The target is a bacterial HepT-like domain-containing protein.

Target sequence: MREISSDALREMANDLEVELDRLERLNREIVRVQGEIKSDSARADLFYENLALKLHNFYTGCERIFQIIASELNGALPSGYDWHKRLLSRMSLVREGRPAILSVETARQLDEFLAFRHVVRNNYGFELNPHRLEELINKYPAVYHEFEVQVRNFVKWLLTLAKEIA

Starting minibinder sequence: NRNSTILQLLRFGFRIYLEIEDDDDDDDDDGDEGIKKIMKIIRKQIKKAFPDVDEDILKAALDFLRQAIQ

Folding the sequences together gives this model.
């Protein structure tokens, strides 16, 4: 692990909590839109497009968290071809004196959301595969919950370390 | 057919939004000012591509787009 002060660890923990709060607000919007689909079948197609963008943004928010951890704690961001996938892969590995942030299973599930994000961006909002979209919508609640818990556990680890080196 | 037209405009707008996000990653403004700027750009592009679009349909599509990108 890169040498880092107690104050810097606390600042990183705070930055991660800010991003977790942003994801929690996004989660509330995802739940709200899913409720709209149930109550307004006439506009369901519009709400599904909304959910597709929100799933894209879910992964973007997760990735912001990964970037904070990689840049602040390990001192380098991945580069080169498919750096998104390498960044995600790092989060499930023990690196340079820090624990893995994500379980292997959570990282595997998030890889599906990253792949979907690539599809959304490459198709520029064209008709998305409705089977794939529905599949990810169904998986999302559990994946978000596991991600949130695992990142909050990592925040606790940071704060414990900050106390130990204070 | 109204919903079909709204959906077409919405998808067009999402494409523009994602292109903007790629071009301005370093200047990521997620606040109200950033959203207003993005929506203004998207409206101009839609009117350029669909000059005969009904104003009510355009408004509905832009309202949905704004809700989606918040």
């Amino acid at each position: 692990m890169r040498e880092i002060s107690s104050d810097a660890l606390r600042e990183m923990a705070n930055d991660l909590e800010v991003e977790l709060d942003r994801l929690e607000r996004l989660n509330r919007e995802i739940v709200r839109v899913q409720g709209e689909i149930k109550s307004d079948s006439a506009r369901a197609d519009l709400f599904y497009e909304n959910l597709a963008l929100k799933l894209h943004n879910f992964y973007t928010g997760c990735e912001r968290i990964f970037q904070i951890i990689a840049s602040e704690l390990n001192g380098a961001l991945p580069s080169g071809y498919d750096w998104h996938k390498r960044l995600l892969s790092r989060m499930s590995l023990v690196r340079e004196g820090r624990p893995a942030i994500l379980s292997v299973e959570t990282a595997r599930q998030l890889d599906e959301f990253l792949a979907f994000r690539h599809v959304v961006r490459n198709n520029y909002g064209f008709e998305l595969n409705p089977h794939r979209l529905e599949e990810l919508i169904n998986k999302y609640p559990a994946v978000y919950h596991e991600f949130e818990v695992q990142v909050r556990n990592f925040v606790k680890w940071l704060l414990t370390l900050a106390k130990e080196i204070a | 057919n109204r919903n079909s037209t709204i959906l077409q405009l919405l998808r067009f707008g999402f494409r523009i939004y994602l292109e903007i996000e790629d071009d301005d990653d370093d200047d990521d403004d997620d606040g109200d000012e950033g959203i207003k700027k993005i929506m203004k750009i998207i409206r101009k592009q839609i009117k350029k591509a669909f000059p005969d679009v009904d104003e009510d349909i355009l408004k509905a599509a832009l309202d949905f787009l704004r809700q989606a990108i918040q």

All structures and binding outcomes here are computational predictions, and none has been measured.

## Design 1: Q67E

If we make Q67E in the binder's third helix, do we lose affinity?

Result: No, predicted affinity is kept at about the same level. The binder's Q67 makes a backbone hydrogen bond to the target's K54. Glutamate preserves that bond and adds a salt bridge to the target's R32. The new charge pair brings no clear benefit, perhaps because it only repays the cost of drawing charged groups away from water. The starting design remains the parent, on which the next substitution is made.

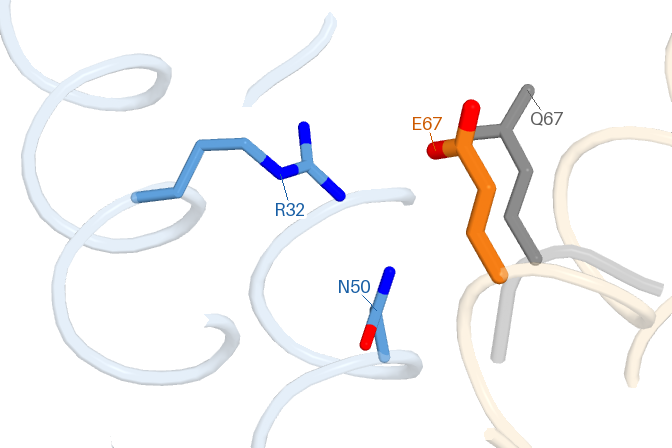
Q67E, with the old side chain in gray, the new one in orange, and target residues R32 and N50 in blue. The close-ups each come from a single predicted structure, whose polar contacts are dashed; the text follows the consensus of the predictions, so the two can differ.

## Design 2: F14I

Does F14I, in the first helix, make this a better binder?

Result: Yes, it is predicted to be a far better one. Phenylalanine rests against the target's E49 and L53, while isoleucine keeps L53 and exchanges E49 for Y124. Elsewhere, the binder's L10 now meets the target's L46, and the binder's F64 reaches the target's R43. A smaller side chain that is still hydrophobic may let the surrounding helices settle more closely onto the target. This design becomes the parent.

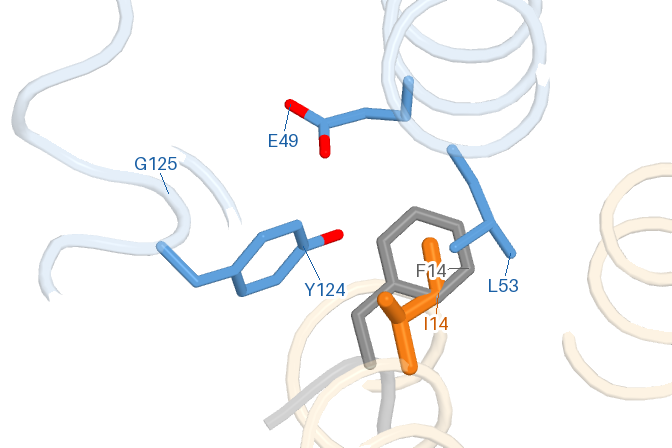
F14I, shown with target residues E49, L53, Y124 and G125.

## Design 3: L18F

Does the L18F variant, altered in the first helix, bind more tightly or more loosely than the parent?

Result: Far more loosely, according to the prediction. The binder's L18 nestles against the target's H56, V120 and R121, with a backbone hydrogen bond to R121. Phenylalanine also reaches the target's L53 and Y124, but the hydrogen bond disappears, and the binder's L10 and I14 part from the target's L46 and L53, respectively. The ring probably makes room for itself at its neighbors' expense. L18 stays.

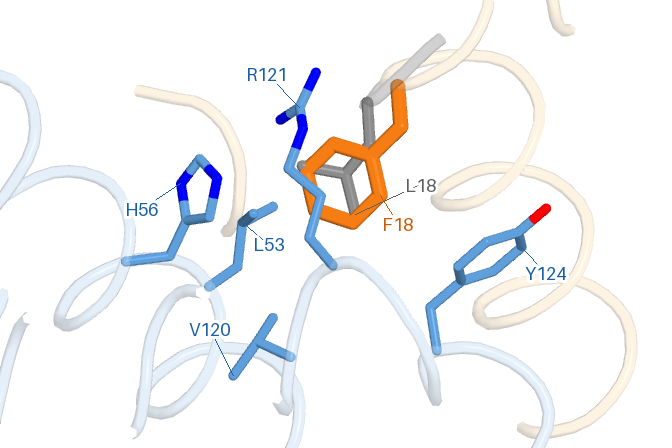
L18F among target residues L53, H56, V120, R121 and Y124.

## Design 4: Q67Y

Is binding to the target diminished when the third helix carries Q67Y?

Result: No, predicted binding is essentially undiminished. Tyrosine retains glutamine's backbone hydrogen bond to the target's K54. It also lies against the target's R32, V33, E36 and F47, and hydrogen bonds to E36. These added contacts yield no clear gain, which suggests, together with Q67E, that the side chain here matters little. The parent keeps Q67.

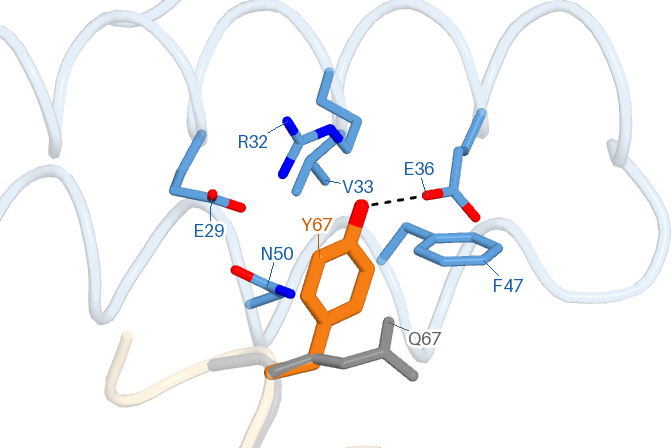
Q67Y, shown with target residues including R32, V33, E36 and F47.

## Design 5: L7I

In the computational model, does L7I in the first helix tighten or loosen the complex?

Result: It loosens the modelled complex. The binder's L7 spans the target's D45, L46 and E49, whereas isoleucine touches only L46. The binder's L10 also loses its contact with that target leucine. Isoleucine is the same size as leucine but branches closer to the backbone, so shape and reach are the likely difficulty. The substitution is dropped.

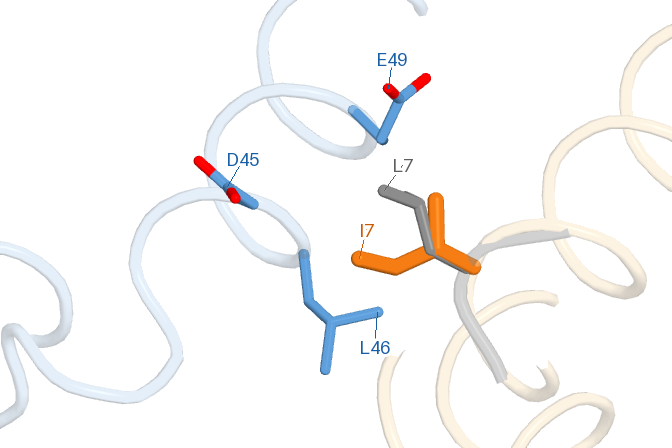
L7I beside target residues D45, L46 and E49.

## Design 6: R11V

If we make R11V in the first helix, do we lose affinity?

Result: Yes, predicted affinity falls. Both side chains touch the target's E49 and Y124, but only arginine can form the salt bridge with E49. The binder's R15 gains a hydrogen bond to the backbone of the target's Y124, while the binder's L18 stops packing against the target's R121. The missing charge pair is a plausible main cause, though the lost packing may contribute. R11 is retained.

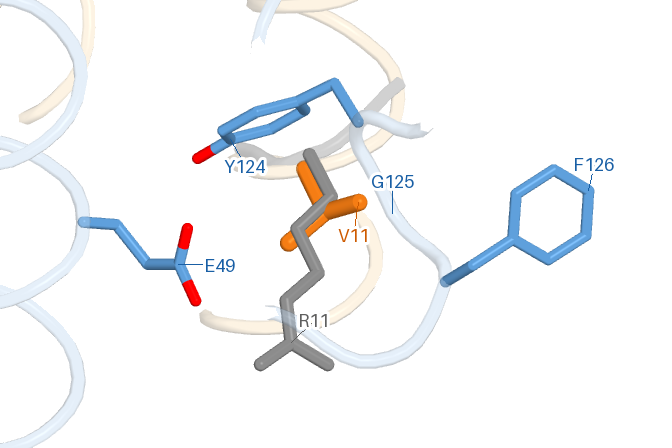
R11V, shown with target residues E49, Y124, G125 and F126.

## Design 7: L18K

Does L18K, in the first helix, make this a better binder?

Result: No, the prediction is for a far worse one. Leucine fits against the target's H56, V120 and R121. With lysine, the binder cannot be placed reliably on the target, so there are no new contacts to interpret. One reasonable inference is that a positive charge is poorly suited to a packing site beside the target's positively charged R121. The parent is unchanged.

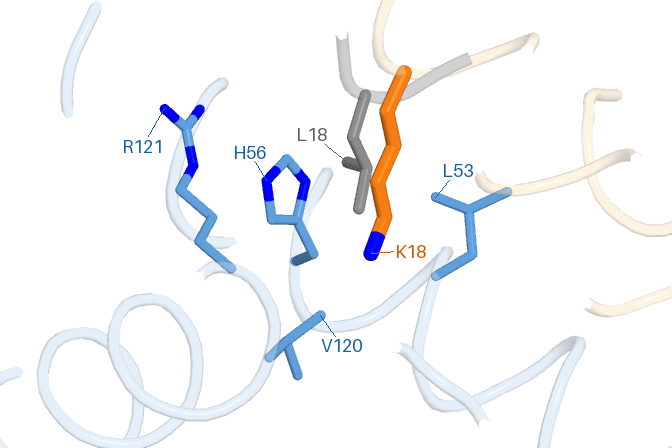
L18K, shown with target residues L53, H56, V120 and R121.

## Design 8: F64I

With F64I in its third helix, does the binder hold the target more tightly or more loosely than the parent does?

Result: Much more loosely, in the model. The binder's F64 covers the target's R43, L46 and F47, and isoleucine reaches only L46. Nearby, the binder's A68 picks up contact with the target's L53 but loses its backbone hydrogen bond to the target's K54. Isoleucine seems to give up the ring's reach without supplying anything comparable, and it is not carried forward.

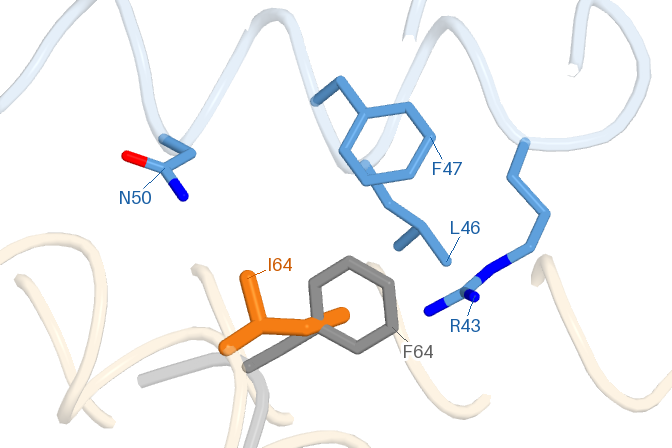
F64I beside target residues R43, L46, F47 and N50.

## Design 9: F64E

Is binding diminished in the F64E variant, altered at that same third-helix position?

Result: No, predicted binding is enhanced. Glutamate gives up phenylalanine's contact with the target's F47, stays against L46, and replaces the packing against R43 with a salt bridge. Isoleucine also keeps the target's L46 but leaves R43 unengaged, so the comparison suggests that reaching this arginine matters, and that an opposite charge suits it better than a ring does. The new parent carries F14I and F64E.

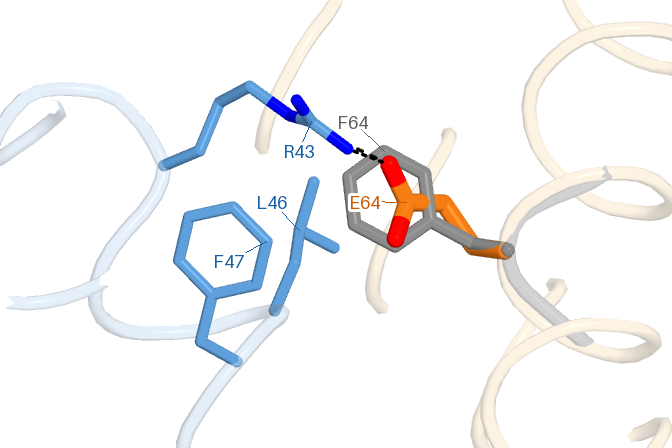
F64E beside target residues R43, L46 and F47.

## Design 10: K59D

Does K59D, in the third helix, tighten or loosen the modelled complex?

Result: Neither, as the computed binding is about the same. Binder position 59 has no lasting contact with the target as either lysine or aspartate, which may be why it tolerates a reversal of charge. Elsewhere, the binder's R11 and I14 gain contact with the target's Y124, and the binder's L18 loses its packing against the target's R121, with no clear net effect. K59 stays.

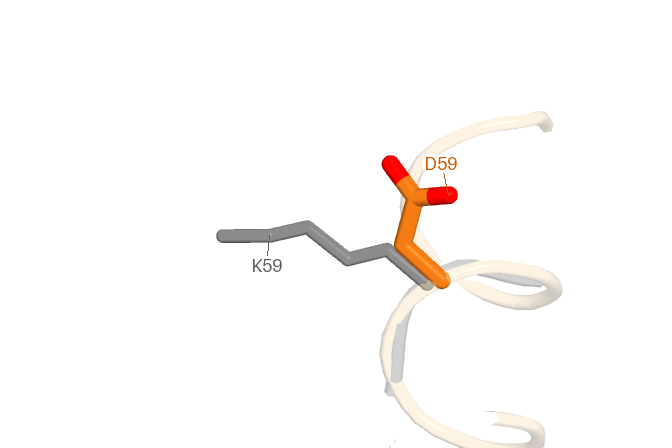
K59D, with no target residue near enough to be drawn.

## Design 11: N3F

If we make N3F near the start of the first helix, do we lose affinity?

Result: Yes, predicted affinity falls sharply. The binder's N3 only grazes the target's A42. Phenylalanine instead meets the target's R32, V33, E36 and F47, and the binder shifts its position. The binder's I6 leaves the target's L46, and the binder's L18 loses both its packing and its backbone hydrogen bond with the target's R121. The ring appears to draw the binder toward another patch at the cost of more valuable interactions. The parent keeps N3.

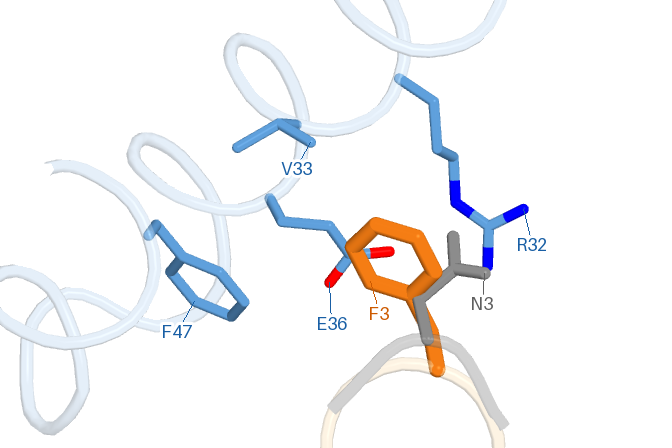
N3F, with the old binder laid onto the new pose, beside target residues R32, V33, E36 and F47.

## Design 12: L7N

Does L7N, in the first helix, improve the binder?

Result: No, it is expected to bind far worse. Where leucine lies across the target's D45, L46 and E49, asparagine retains only L46. The backbone hydrogen bond between the binder's Q70 and the target's K54 also goes. As with L7I, the footprint shrinks, and a polar amide is probably a poor partner for the target leucine that remains. L7 is retained.

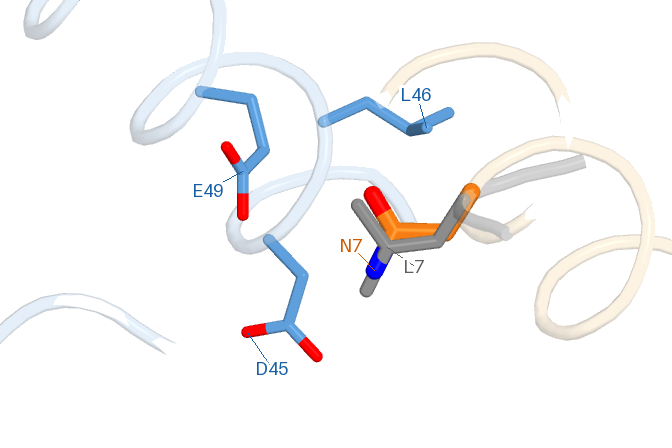
L7N, shown with target residues D45, L46 and E49.

## Design 13: G31S

Does the G31S variant, altered in a binder loop, bind more tightly or more loosely than the parent?

Result: Neither; it is predicted to bind about as well. Glycine and serine both lack any consistent contact with the target here. Serine restricts the backbone more than glycine does, but the loop apparently accommodates it. The substitution is not adopted.

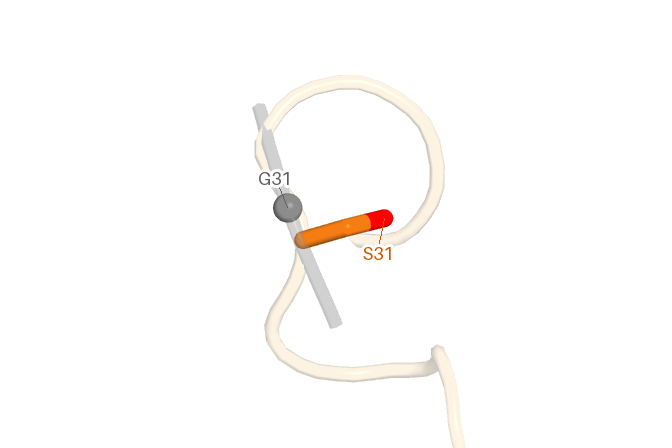
G31S, with no target residue close enough to appear.

## Design 14: I14D

Is binding to the target diminished when the first helix carries I14D?

Result: Yes, predicted binding is greatly diminished. Isoleucine makes a hydrophobic contact with the target's L53. Aspartate loses it and puts a negative charge near the target's E49, which is also negative. The binder's L10 separates from the target's L46, and the binder's L18 loses its packing and backbone hydrogen bond with the target's R121. Repulsion and lost hydrophobic contact together probably unseat this face of the helix. I14 stays.

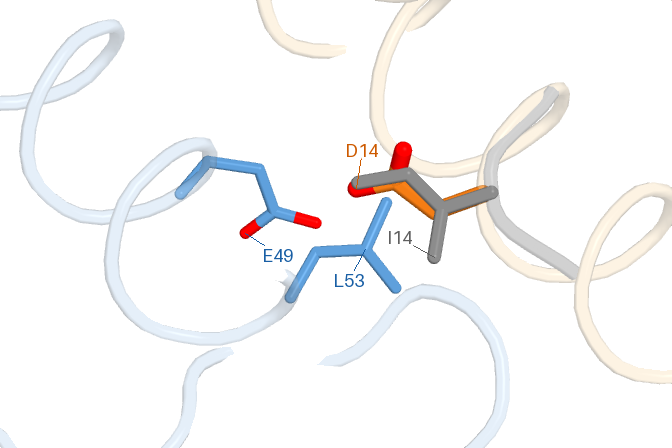
I14D beside target residues E49 and L53.

## Design 15: D32E

In the model, does D32E in the binder's second helix tighten or loosen the complex?

Result: Neither; the modelled complex is about as tight as before. The substitution lengthens the side chain while preserving its charge, and neither version engages the target steadily. The binder's R11 gains a contact with the target's F126, without evident benefit. The parent is unchanged.

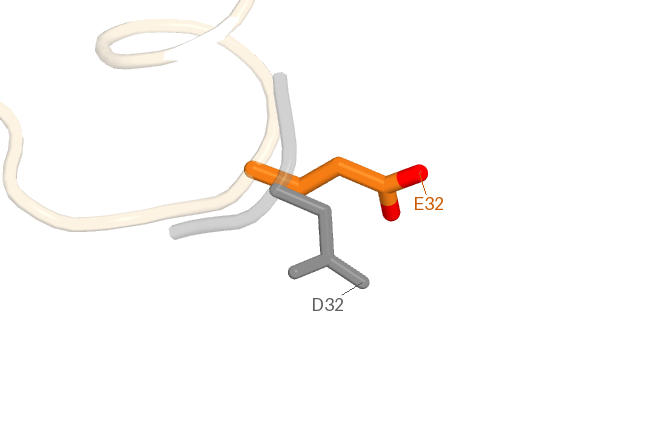
D32E, with no target residue within drawing distance.

## Design 16: F12A

If we make F12A in the first helix, do we lose affinity?

Result: No, computed affinity is roughly maintained. Although it neighbors the binder's R11, position 12 makes no persistent target contact with either side chain. Consecutive residues in a helix point in different directions, which likely explains why the ring can be spared. The binder's I14 gains contact with the target's Y124, but the design is no clear advance, and F12 stays.

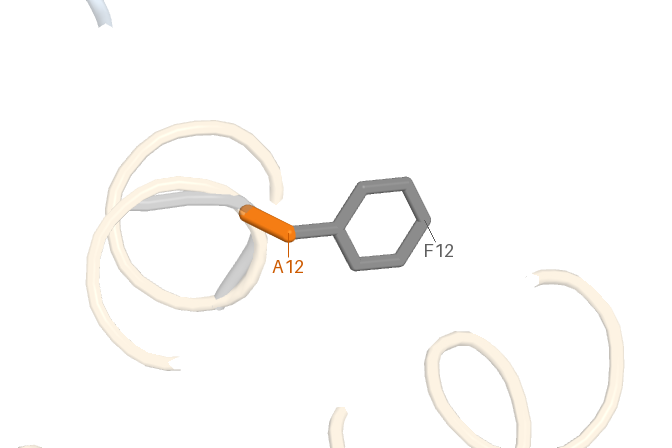
F12A, with no target residue near enough to be shown.

## What this target wants from a binder

The best design overall is design 9, which carries F14I and F64E. It is predicted to bind far better than the starting design, with a confidently modelled interface.

Final sequence: NRNSTILQLLRFGIRIYLEIEDDDDDDDDDGDEGIKKIMKIIRKQIKKAFPDVDEDILKAALDELRQAIQ

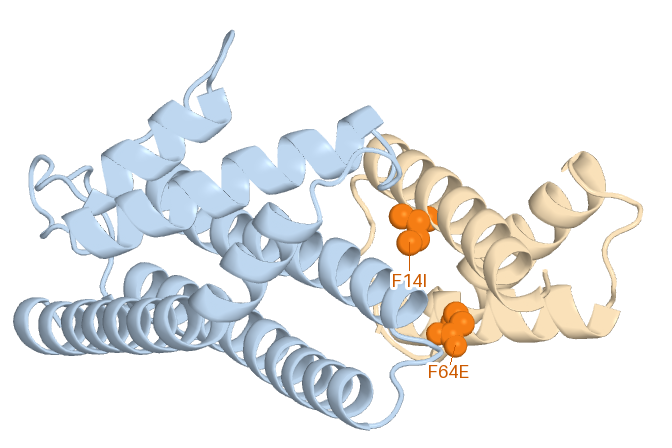
The whole final complex, with the target in pale blue, the binder in pale orange, and the side chains changed by F14I and F64E as orange spheres.

The predictions favor a precisely shaped hydrophobic face on the binder's first helix. Position 7 does best with leucine, lying across the target's D45, L46 and E49. Position 14 prefers a compact isoleucine against the target's L53, and position 18 prefers leucine against the target's H56, V120 and R121. The binder's I6, L10 and Y17 extend this face, although no substitution tests them.

Around that face, the predictions favor complementary charges: arginine at binder position 11 for the target's E49, and glutamate at position 64 for the target's R43. The model also pairs the binder's E21 and D22 with the target's R121, and the binder's D30 with the target's R22, though their contributions are untested. The binder's Q67, A68 and Q70 make backbone hydrogen bonds to the target's K54. The substitutions tried at binder positions 12, 31, 32, 59 and 67 make little difference.

On the binder, the predictions disfavor phenylalanine at positions 3, 14 and 18, aspartate at 14 and lysine at 18. They also disfavor side chains that shrink the footprint at 7, give up the salt bridge at 11, or fall short of the target's R43 from 64. Above all, they favor side chains that fit their own patch of the target while leaving the rest of the interface seated.